# Changing a minibinder against GreA

The target is transcription elongation factor GreA from a Spirochaetota bacterium.

Target sequence: MSGVMILADGLKRLKALVNLLRANRKTDKAAALASRVSFLEAQERSGSKLPRVWPNSYVTVKNLDSGETYGYKLVFPNEADGGKGNISLLTPLGMALIGRERGESFVYNSPGGLVRMVLLDLSNED

Starting binder: MSKKKNGFSEEFLKEFKELVKNYGEVWNDLDDDDREMLLKLVKILEEAKKKGKSAKEIENEIAKYYSPQDLHVFLKKVKKLLQ

This is the structural model for those sequences.
């Protein structure tokens, strides 16, 4: 499936997840995800072809404080597999990754504190 | 040249289980987000023990809520509080 087809399906699936979170009264997570979805929608409307993190993206990230590098696949919650590094897009890290581009550094709030990361690489074709 | 890590390790889960056993010692020093994470993790471990779930099943359940990176940051904070 091409990257263009995945992007269109990905927005639909993300919006459905937002609606599911609202229906289950998970309003803080729903608002956070909706913000990332709106960002992705704006990028699609602008005609940007820049590869960005989507559901099912493989990412390589580096913690800027520890220097450690991690490989994850960002998945919908029911597909999580901790042994394979398949983490839910609803985890704090997963939420922070949605829509990021290769080379982007960012800071996100994790329950244990602020985490400083850089997205070293991403792949949407797997 | 950093090494790439995937998923949760057995050593990581051992540290996590030990921390959960002692969470009462740090409770008053945790903020609301820390407490929410701790209670979620305790619940996962308690249900796993009750139902005889494997380490892999525990890892999969945790991965729905927290990345290994999120857990590393949390464990580092709690270890500091226990010193």
């Amino acid at each position: 499936m091409s990257g263009v087809m995945i992007l269109a399906d990905g927005l639909k699936r993300l919006k459905a997840l937002v609606n599911l979170l609202r229906a289950n009264r998970k309003t803080d997570k729903a608002a956070a995800l909706a913000s990332r979805v709106s960002f992705l929608e704006a990028q699609e409307r602008s005609g940007s072809k820049l590869p960005r993190v989507w559901p099912n993206s493989y990412v390589t990230v580096k913690n800027l404080d520890s220097g450690e590098t991690y490989g994850y696949k960002l998945v919908f919650p029911n597909e999580a597999d901790g042994g394979k590094g398949n983490i839910s897009l609803l985890t704090p890290l997963g939420m922070a990754l949605i829509g990021r581009e290769r080379g982007e550094s960012f800071v996100y709030n994790s329950p244990g504190g602020l985490v400083r990361m850089v997205l070293l690489d991403l792949s949407n074709e797997d | 040249m950093s090494k790439k890590k995937n998923g949760f390790s057995e050593e990581f889960l051992k540290e996590f289980k030990e921390l959960v056993k002692n969470y009462g010692e740090v409770w008053n020093d945790l903020d609301d987000d820390d407490r929410e994470m701790l209670l979620k993790l305790v619940k996962i471990l308690e249900e796993a023990k009750k139902k005889g779930k494997s380490a892999k099943e525990i890892e999969n359940e945790i991965a729905k809520y927290y990345s290994p990176q999120d857990l590393h940051v949390f464990l580092k904070k709690v270890k500091k509080l226990l010193q």

All structures and binding effects here are a model's presumably reasonable predictions, not measurements.

## Step 1: Y to F at position 65, P to E at 68, D to Y at 70

Binder Y65, in helix 3, grazes target T91 and P92. In helix 4, P68 rests on target Y72, while D70 hydrogen-bonds to target Y108 and S110.

The variant ranks far below the starting design, with no reliable placement. A bulky ring may not fit where the short carboxylate sits, though any of the changes could be responsible.

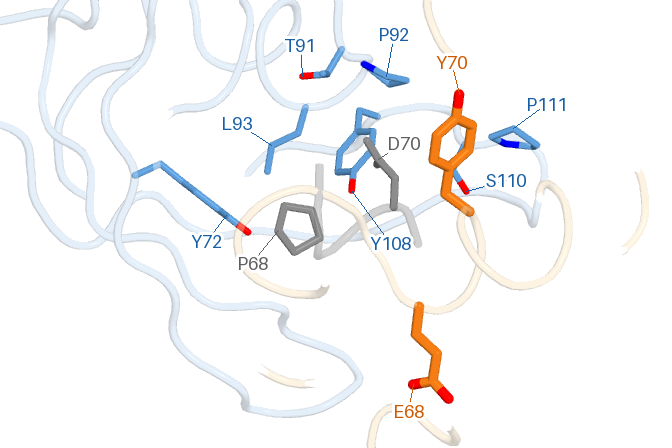
D to Y at 70 and P to E at 68 near target Y72, Y108 and S110, with old side chains gray, new ones orange and target residues blue. These views use one predicted model apiece and draw its polar contacts as dashes; the text follows the consensus of the predictions, so the two can differ.

## Step 2: F to I at position 8, E to K at 59

Binder loop residue F8 makes a backbone hydrogen bond with target G82, which E59 in helix 3 also touches.

This design is expected to be a much stronger binder and becomes the incumbent. I8 keeps the bond and adds packing against G82, and K59 maintains its contact. A positive charge may also suit nearby target D81, but the two contributions cannot be separated.

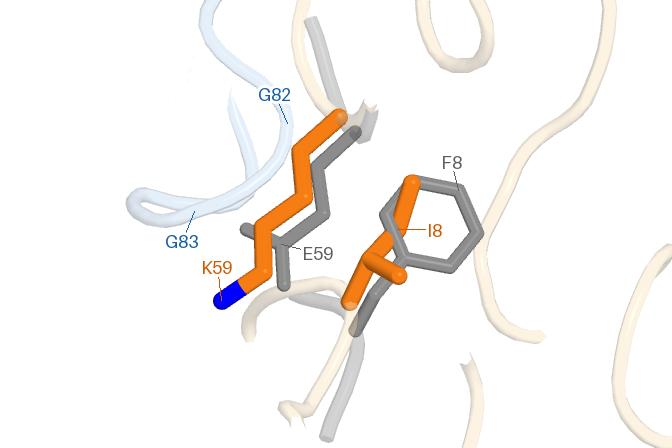
E to K at 59 and F to I at 8 beside target G82 and G83.

## Step 3: K to H at position 64, Y to R at 66, Q to N at 69

Binder K64, in helix 3, brushes target S88, and loop residue Y66 lies against target P92 and P111. Q69, in helix 4, hydrogen-bonds to target Y70 and Y72.

The calculation strongly disfavors the variant and cannot position it confidently. Arginine may cover prolines less well than a ring does, and asparagine may fall short of glutamine's partners.

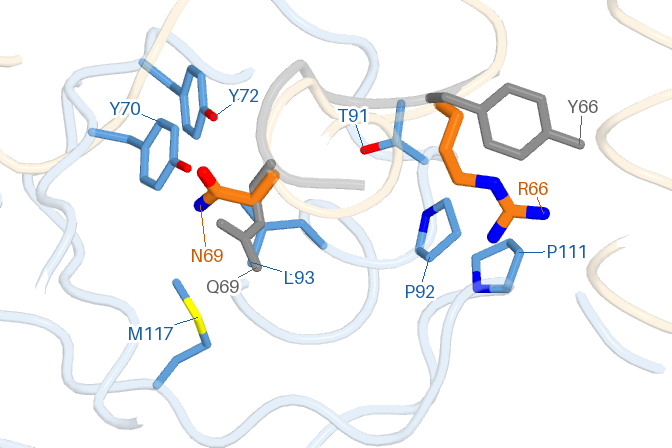
Q to N at 69 and Y to R at 66, overlaid on the earlier pose, near target Y70, P92 and P111.

## Step 4: D to A at position 33, A to Q at 63, Q to V at 69

Binder D33, in helix 2, skims target P111. A63, in helix 3, bonds backbone to backbone with target S88, and Q69 bonds to target Y70 and Y72.

The result ranks much lower than the incumbent. A33 packs against P111, but the hydrogen bonds at 63 and 69 vanish, as does binder I8's grip on target G82. Glutamine may crowd a close backbone approach, and valine has no polar tip.

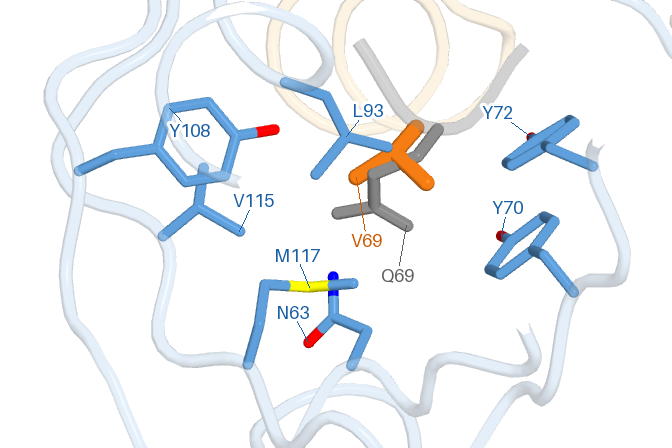
Q to V at 69 among target Y70, L93 and M117.

## Step 5: A to K at position 63, Y to L at 65, F to Y at 74

Binder A63 holds the backbone bond to target S88. Y65 lightly touches target T91 and P92, and F74, in helix 4, grazes target G112.

A far weaker binder is expected, and no dependable complex emerges. As with glutamine, position 63 may lack room for a long side chain.

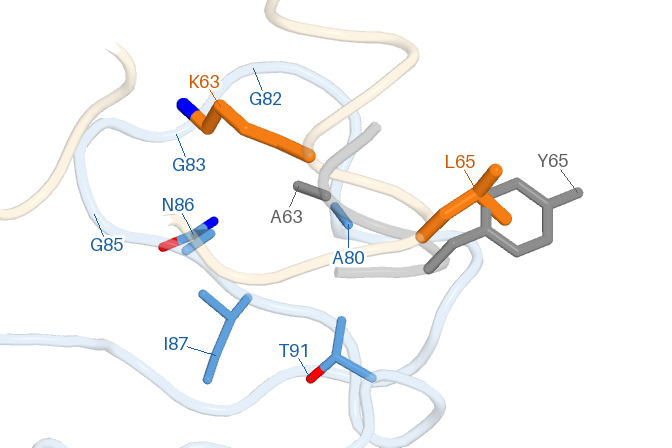
A to K at 63 and Y to L at 65 near target N86, I87 and T91.

## Step 6: N to I at position 6, Q to H at 69

Binder loop residue N6 brushes target G71 and K84, while Q69 bonds to target Y70 and Y72.

This pair ranks lower. I6 remains peripheral. H69 trades the Y70 bond for bonds to target N63 and Y108, and binder Y66 leaves target P92. The rigid ring may shift its neighbors.

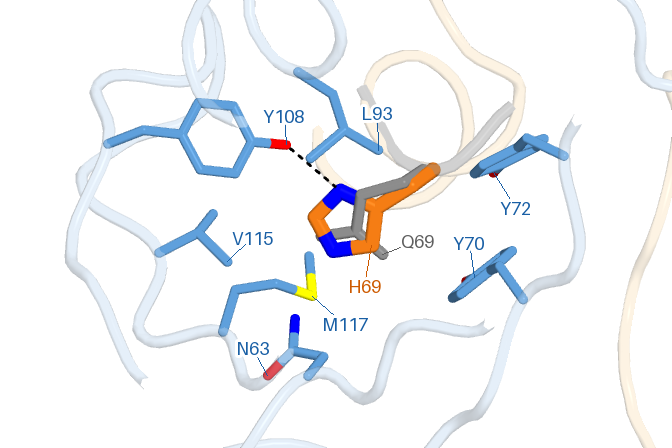
Q to H at 69 among target N63, Y70 and Y108.

## Step 7: K to E at position 5, N to H at 60, Y to R at 65

Binder loop residue K5 forms a salt bridge with target E68. N60, in helix 3, hydrogen-bonds to the backbone of target G82, and Y65 skims target P92.

The variant is heavily disfavored by the calculation, and its placement is uncertain. Charge reversal at 5 plausibly turns attraction into repulsion.

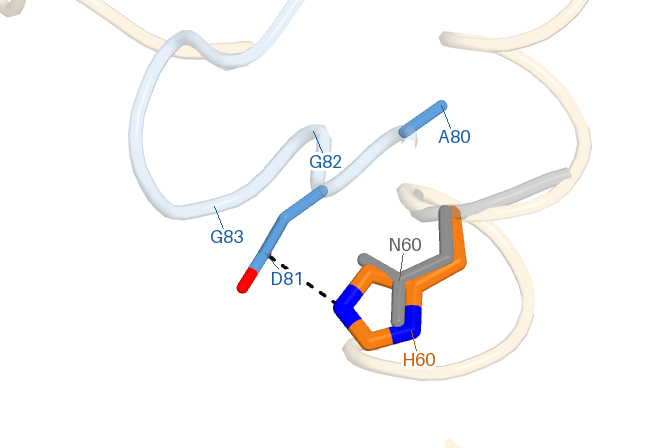
N to H at 60 beside target D81 and G82.

## Step 8: S to N at position 2, N to T at 6, M to A at 37

In the binder's opening loop, S2 has no lasting target contact and N6 grazes target G71. M37, in helix 2, leans on target P111.

The calculation favors this design, making it the incumbent. T6 packs against G71, and A37 still meets P111. Binder F74 gains packing and a backbone bond there, although D70 loses its bond to target S110. Trimming methionine may let that target loop approach.

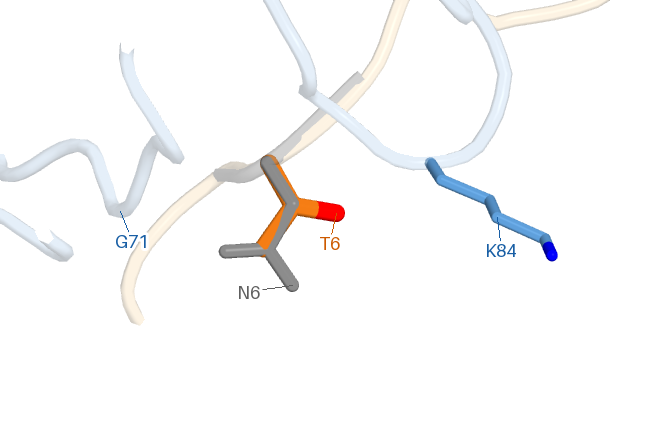
N to T at 6 near target G71 and K84.

## Step 9: T to D at position 6, D to A at 33, D to N at 70

Binder T6 rests on target G71, and D33 brushes target N109 and P111. D70 touches target P92 and bonds to target Y108.

The ranking falls sharply, with no trustworthy pose. Neutral asparagine may accept tyrosine's hydrogen bond less well, or the new charge at 6 may interfere.

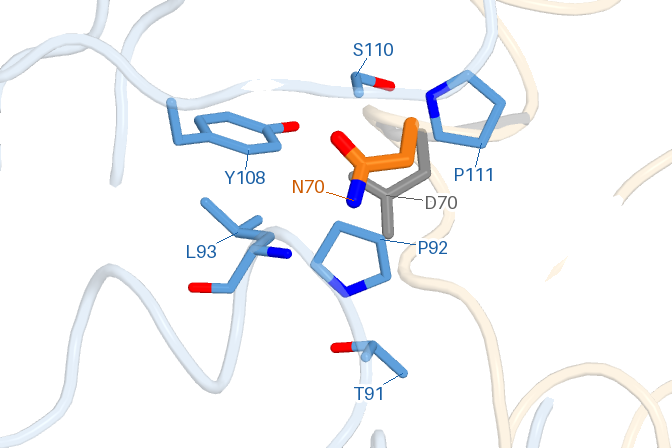
D to N at 70, overlaid on the earlier pose, near target P92 and Y108.

## Step 10: T to M at position 6, N to W at 60, D to E at 70

Binder T6 touches target G71, N60 bonds to target G82, and D70 bonds to target Y108.

The variant is expected to be a weaker binder. M6 keeps its contact, W60 bonds to target D81 instead, and E70 adds a bond to target L93's backbone. However, binder Y66 leaves target P92, suggesting that the larger residues displace existing contacts.

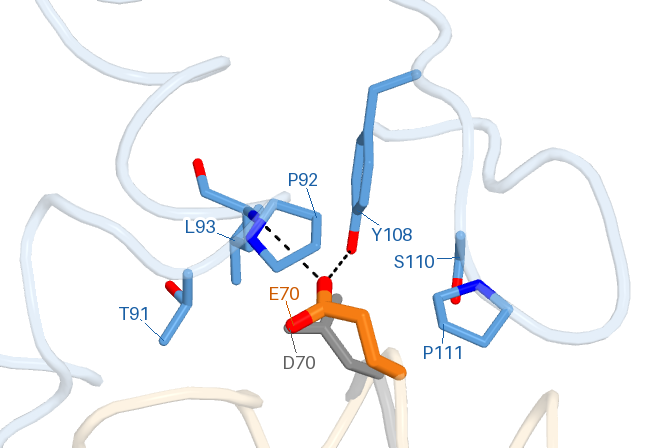
D to E at 70 among target P92, L93 and Y108.

## Step 11: Y to Q at position 65, Y to V at 66, Q to L at 69

Binder Y65 skims target T91 and P92, Y66 covers target P92 and P111, and Q69 bonds to target Y70.

This combination ranks far lower. Q65 stays marginal, V66 scarcely reaches the prolines, and L69 packs well but loses the Y70 bond. Losing both ring and amide is a likely explanation.

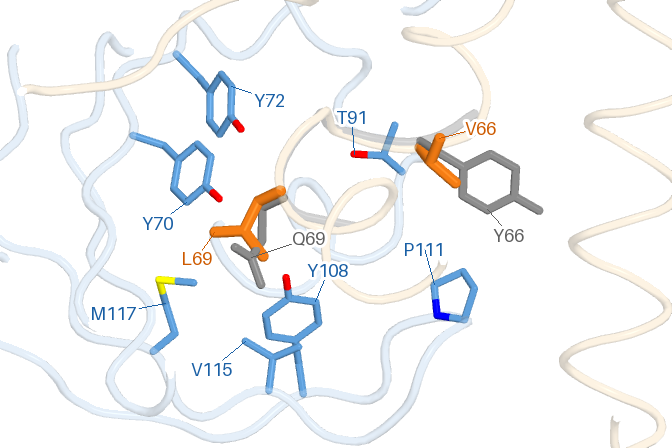
Q to L at 69 and Y to V at 66 near target Y70, P111 and M117.

## Step 12: M to L at position 1, N to R at 60, Y to E at 65

The binder's terminal M1 grazes target G67, N60 bonds to target G82, and Y65 brushes target P92.

The calculation disfavors these changes. L1 makes no lasting contact, and E65 remains peripheral. R60 gains a salt bridge to target D81, which may not repay the lost G82 bond. Binder K40 also approaches target K29, pairing like charges.

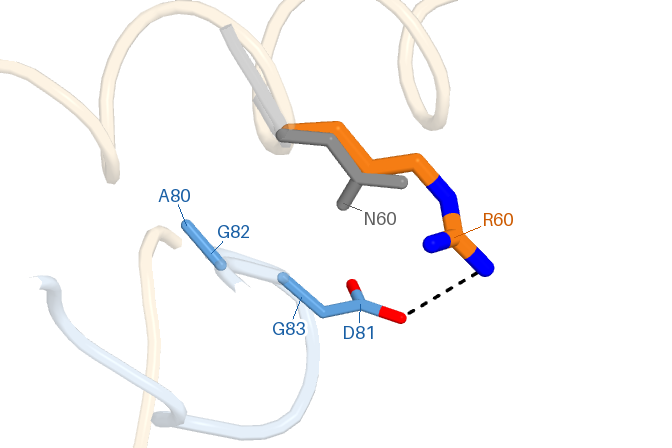
N to R at 60 beside target D81 and G82.

## Step 13: K to L at position 4, K to R at 59, F to I at 74

Binder loop residue K4 lies along target T69 to G71. K59 touches target G82, and F74 meets target P111.

The ranking is essentially unchanged, so the incumbent stays. L4 retains only T69, while R59 and I74 preserve their contacts, probably because each keeps similar chemistry.

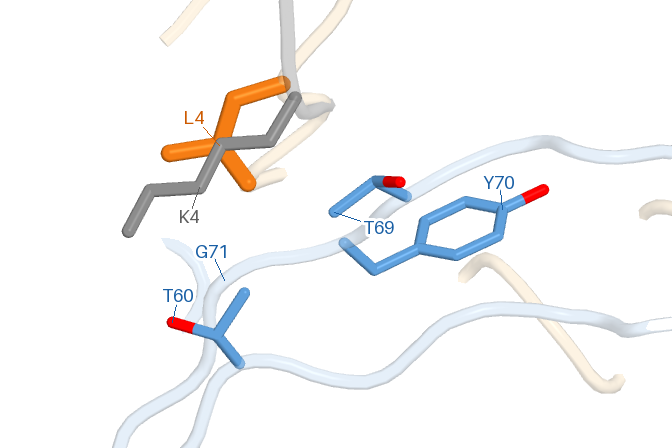
K to L at 4 beside target T69, Y70 and G71.

## Step 14: E to K at position 25, D to I at 33, P to S at 68

Binder E25, in helix 1, has no persistent target contact. D33 skims target N109 and P111, and P68 rests on target Y72.

The design ranks higher and becomes the incumbent. K25 stays clear, I33 packs against N109 and P111, and S68 hydrogen-bonds to Y72. Added nonpolar cover and the new hydroxyl may both help, even though binder Q69 loses its bond to target Y70.

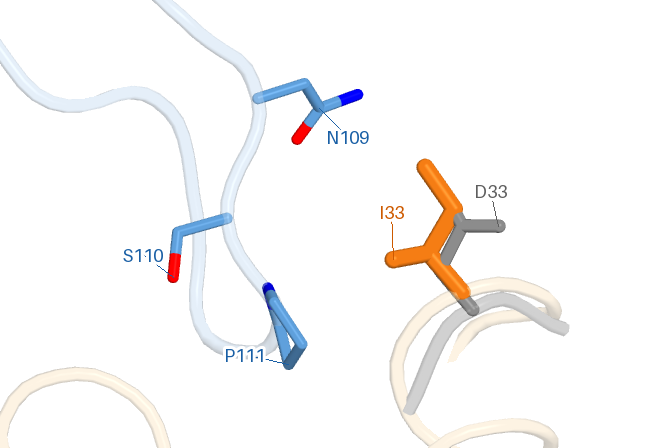
D to I at 33 against target N109 and P111.

## Step 15: K to E at position 56, K to L at 59, Q to R at 69

In binder helix 3, K56 forms a salt bridge with target D81 and K59 touches target G82. Q69 now bonds to target N63, Y108 and Y72.

A much weaker binder is expected. L59 still touches G82, but E56 sets a negative charge beside D81, and R69 loses the N63 and Y108 bonds. Either could be costly.

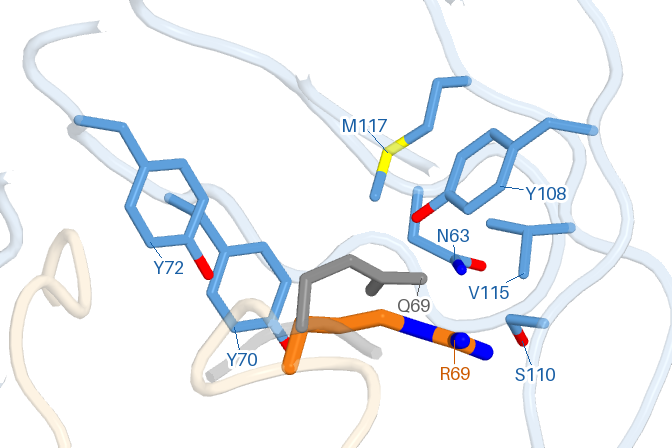
Q to R at 69 among target N63, Y108 and M117.

## Step 16: K to I at position 4, E to D at 46, H to S at 72

Binder K4 touches target T60 and T69 to G71. E46, in helix 2, makes no regular contact, and H72, in helix 4, bonds to target Y70.

The variant ranks about level, and the incumbent remains. I4 keeps T69 and Y70, D46 stays away, and S72 bonds to target E68 instead, perhaps an even trade.

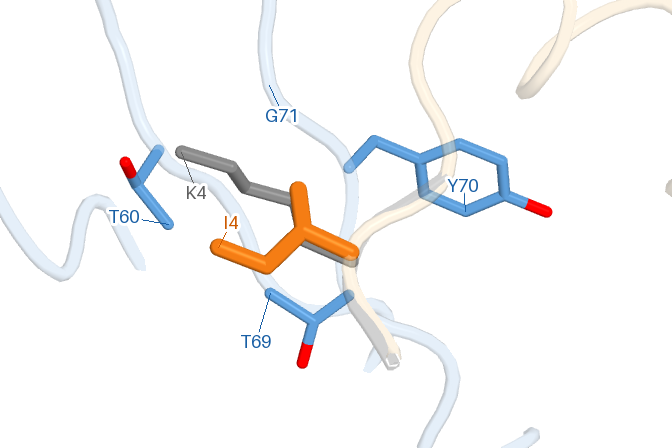
K to I at 4 beside target T69 and Y70.

## What the target wants

The best design carries the changes from steps 2, 8 and 14. It ranks far above the start, with a confidently predicted interface.

Final binder: MNKKKTGISEEFLKEFKELVKNYGKVWNDLDDIDREALLKLVKILEEAKKKGKSAKEIKNEIAKYYSSQDLHVFLKKVKKLLQ

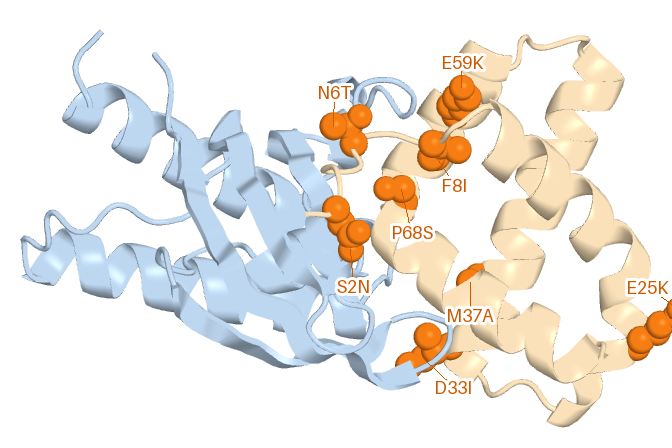
The final complex, with the target pale blue, the binder pale orange and changed side chains as orange spheres.

Because changes always come in groups, individual preferences are inferences. The predictions favor a binder with glutamine at 69 and aspartate at 70, both bonding to target Y108, and an aromatic ring at 66 over target P92 and P111. Small residues suit binder positions 63 and 68, beside target S88 and Y72, while nonpolar ones at 33, 37 and 74 surround target P111.

Near target D81 and G82, the calculation favors binder I8, N60 and positive charges at 56 and 59. Binder K5 pairs with target E68, and T6 rests on target G71. Binder positions 4 and 72 appear tolerant.

The predictions argue against acids at binder positions 5 and 56, larger residues at 60, 63 and 70, and replacing Q69. Every variant replacing binder Y65 also ranks lower, which its light contacts do not explain.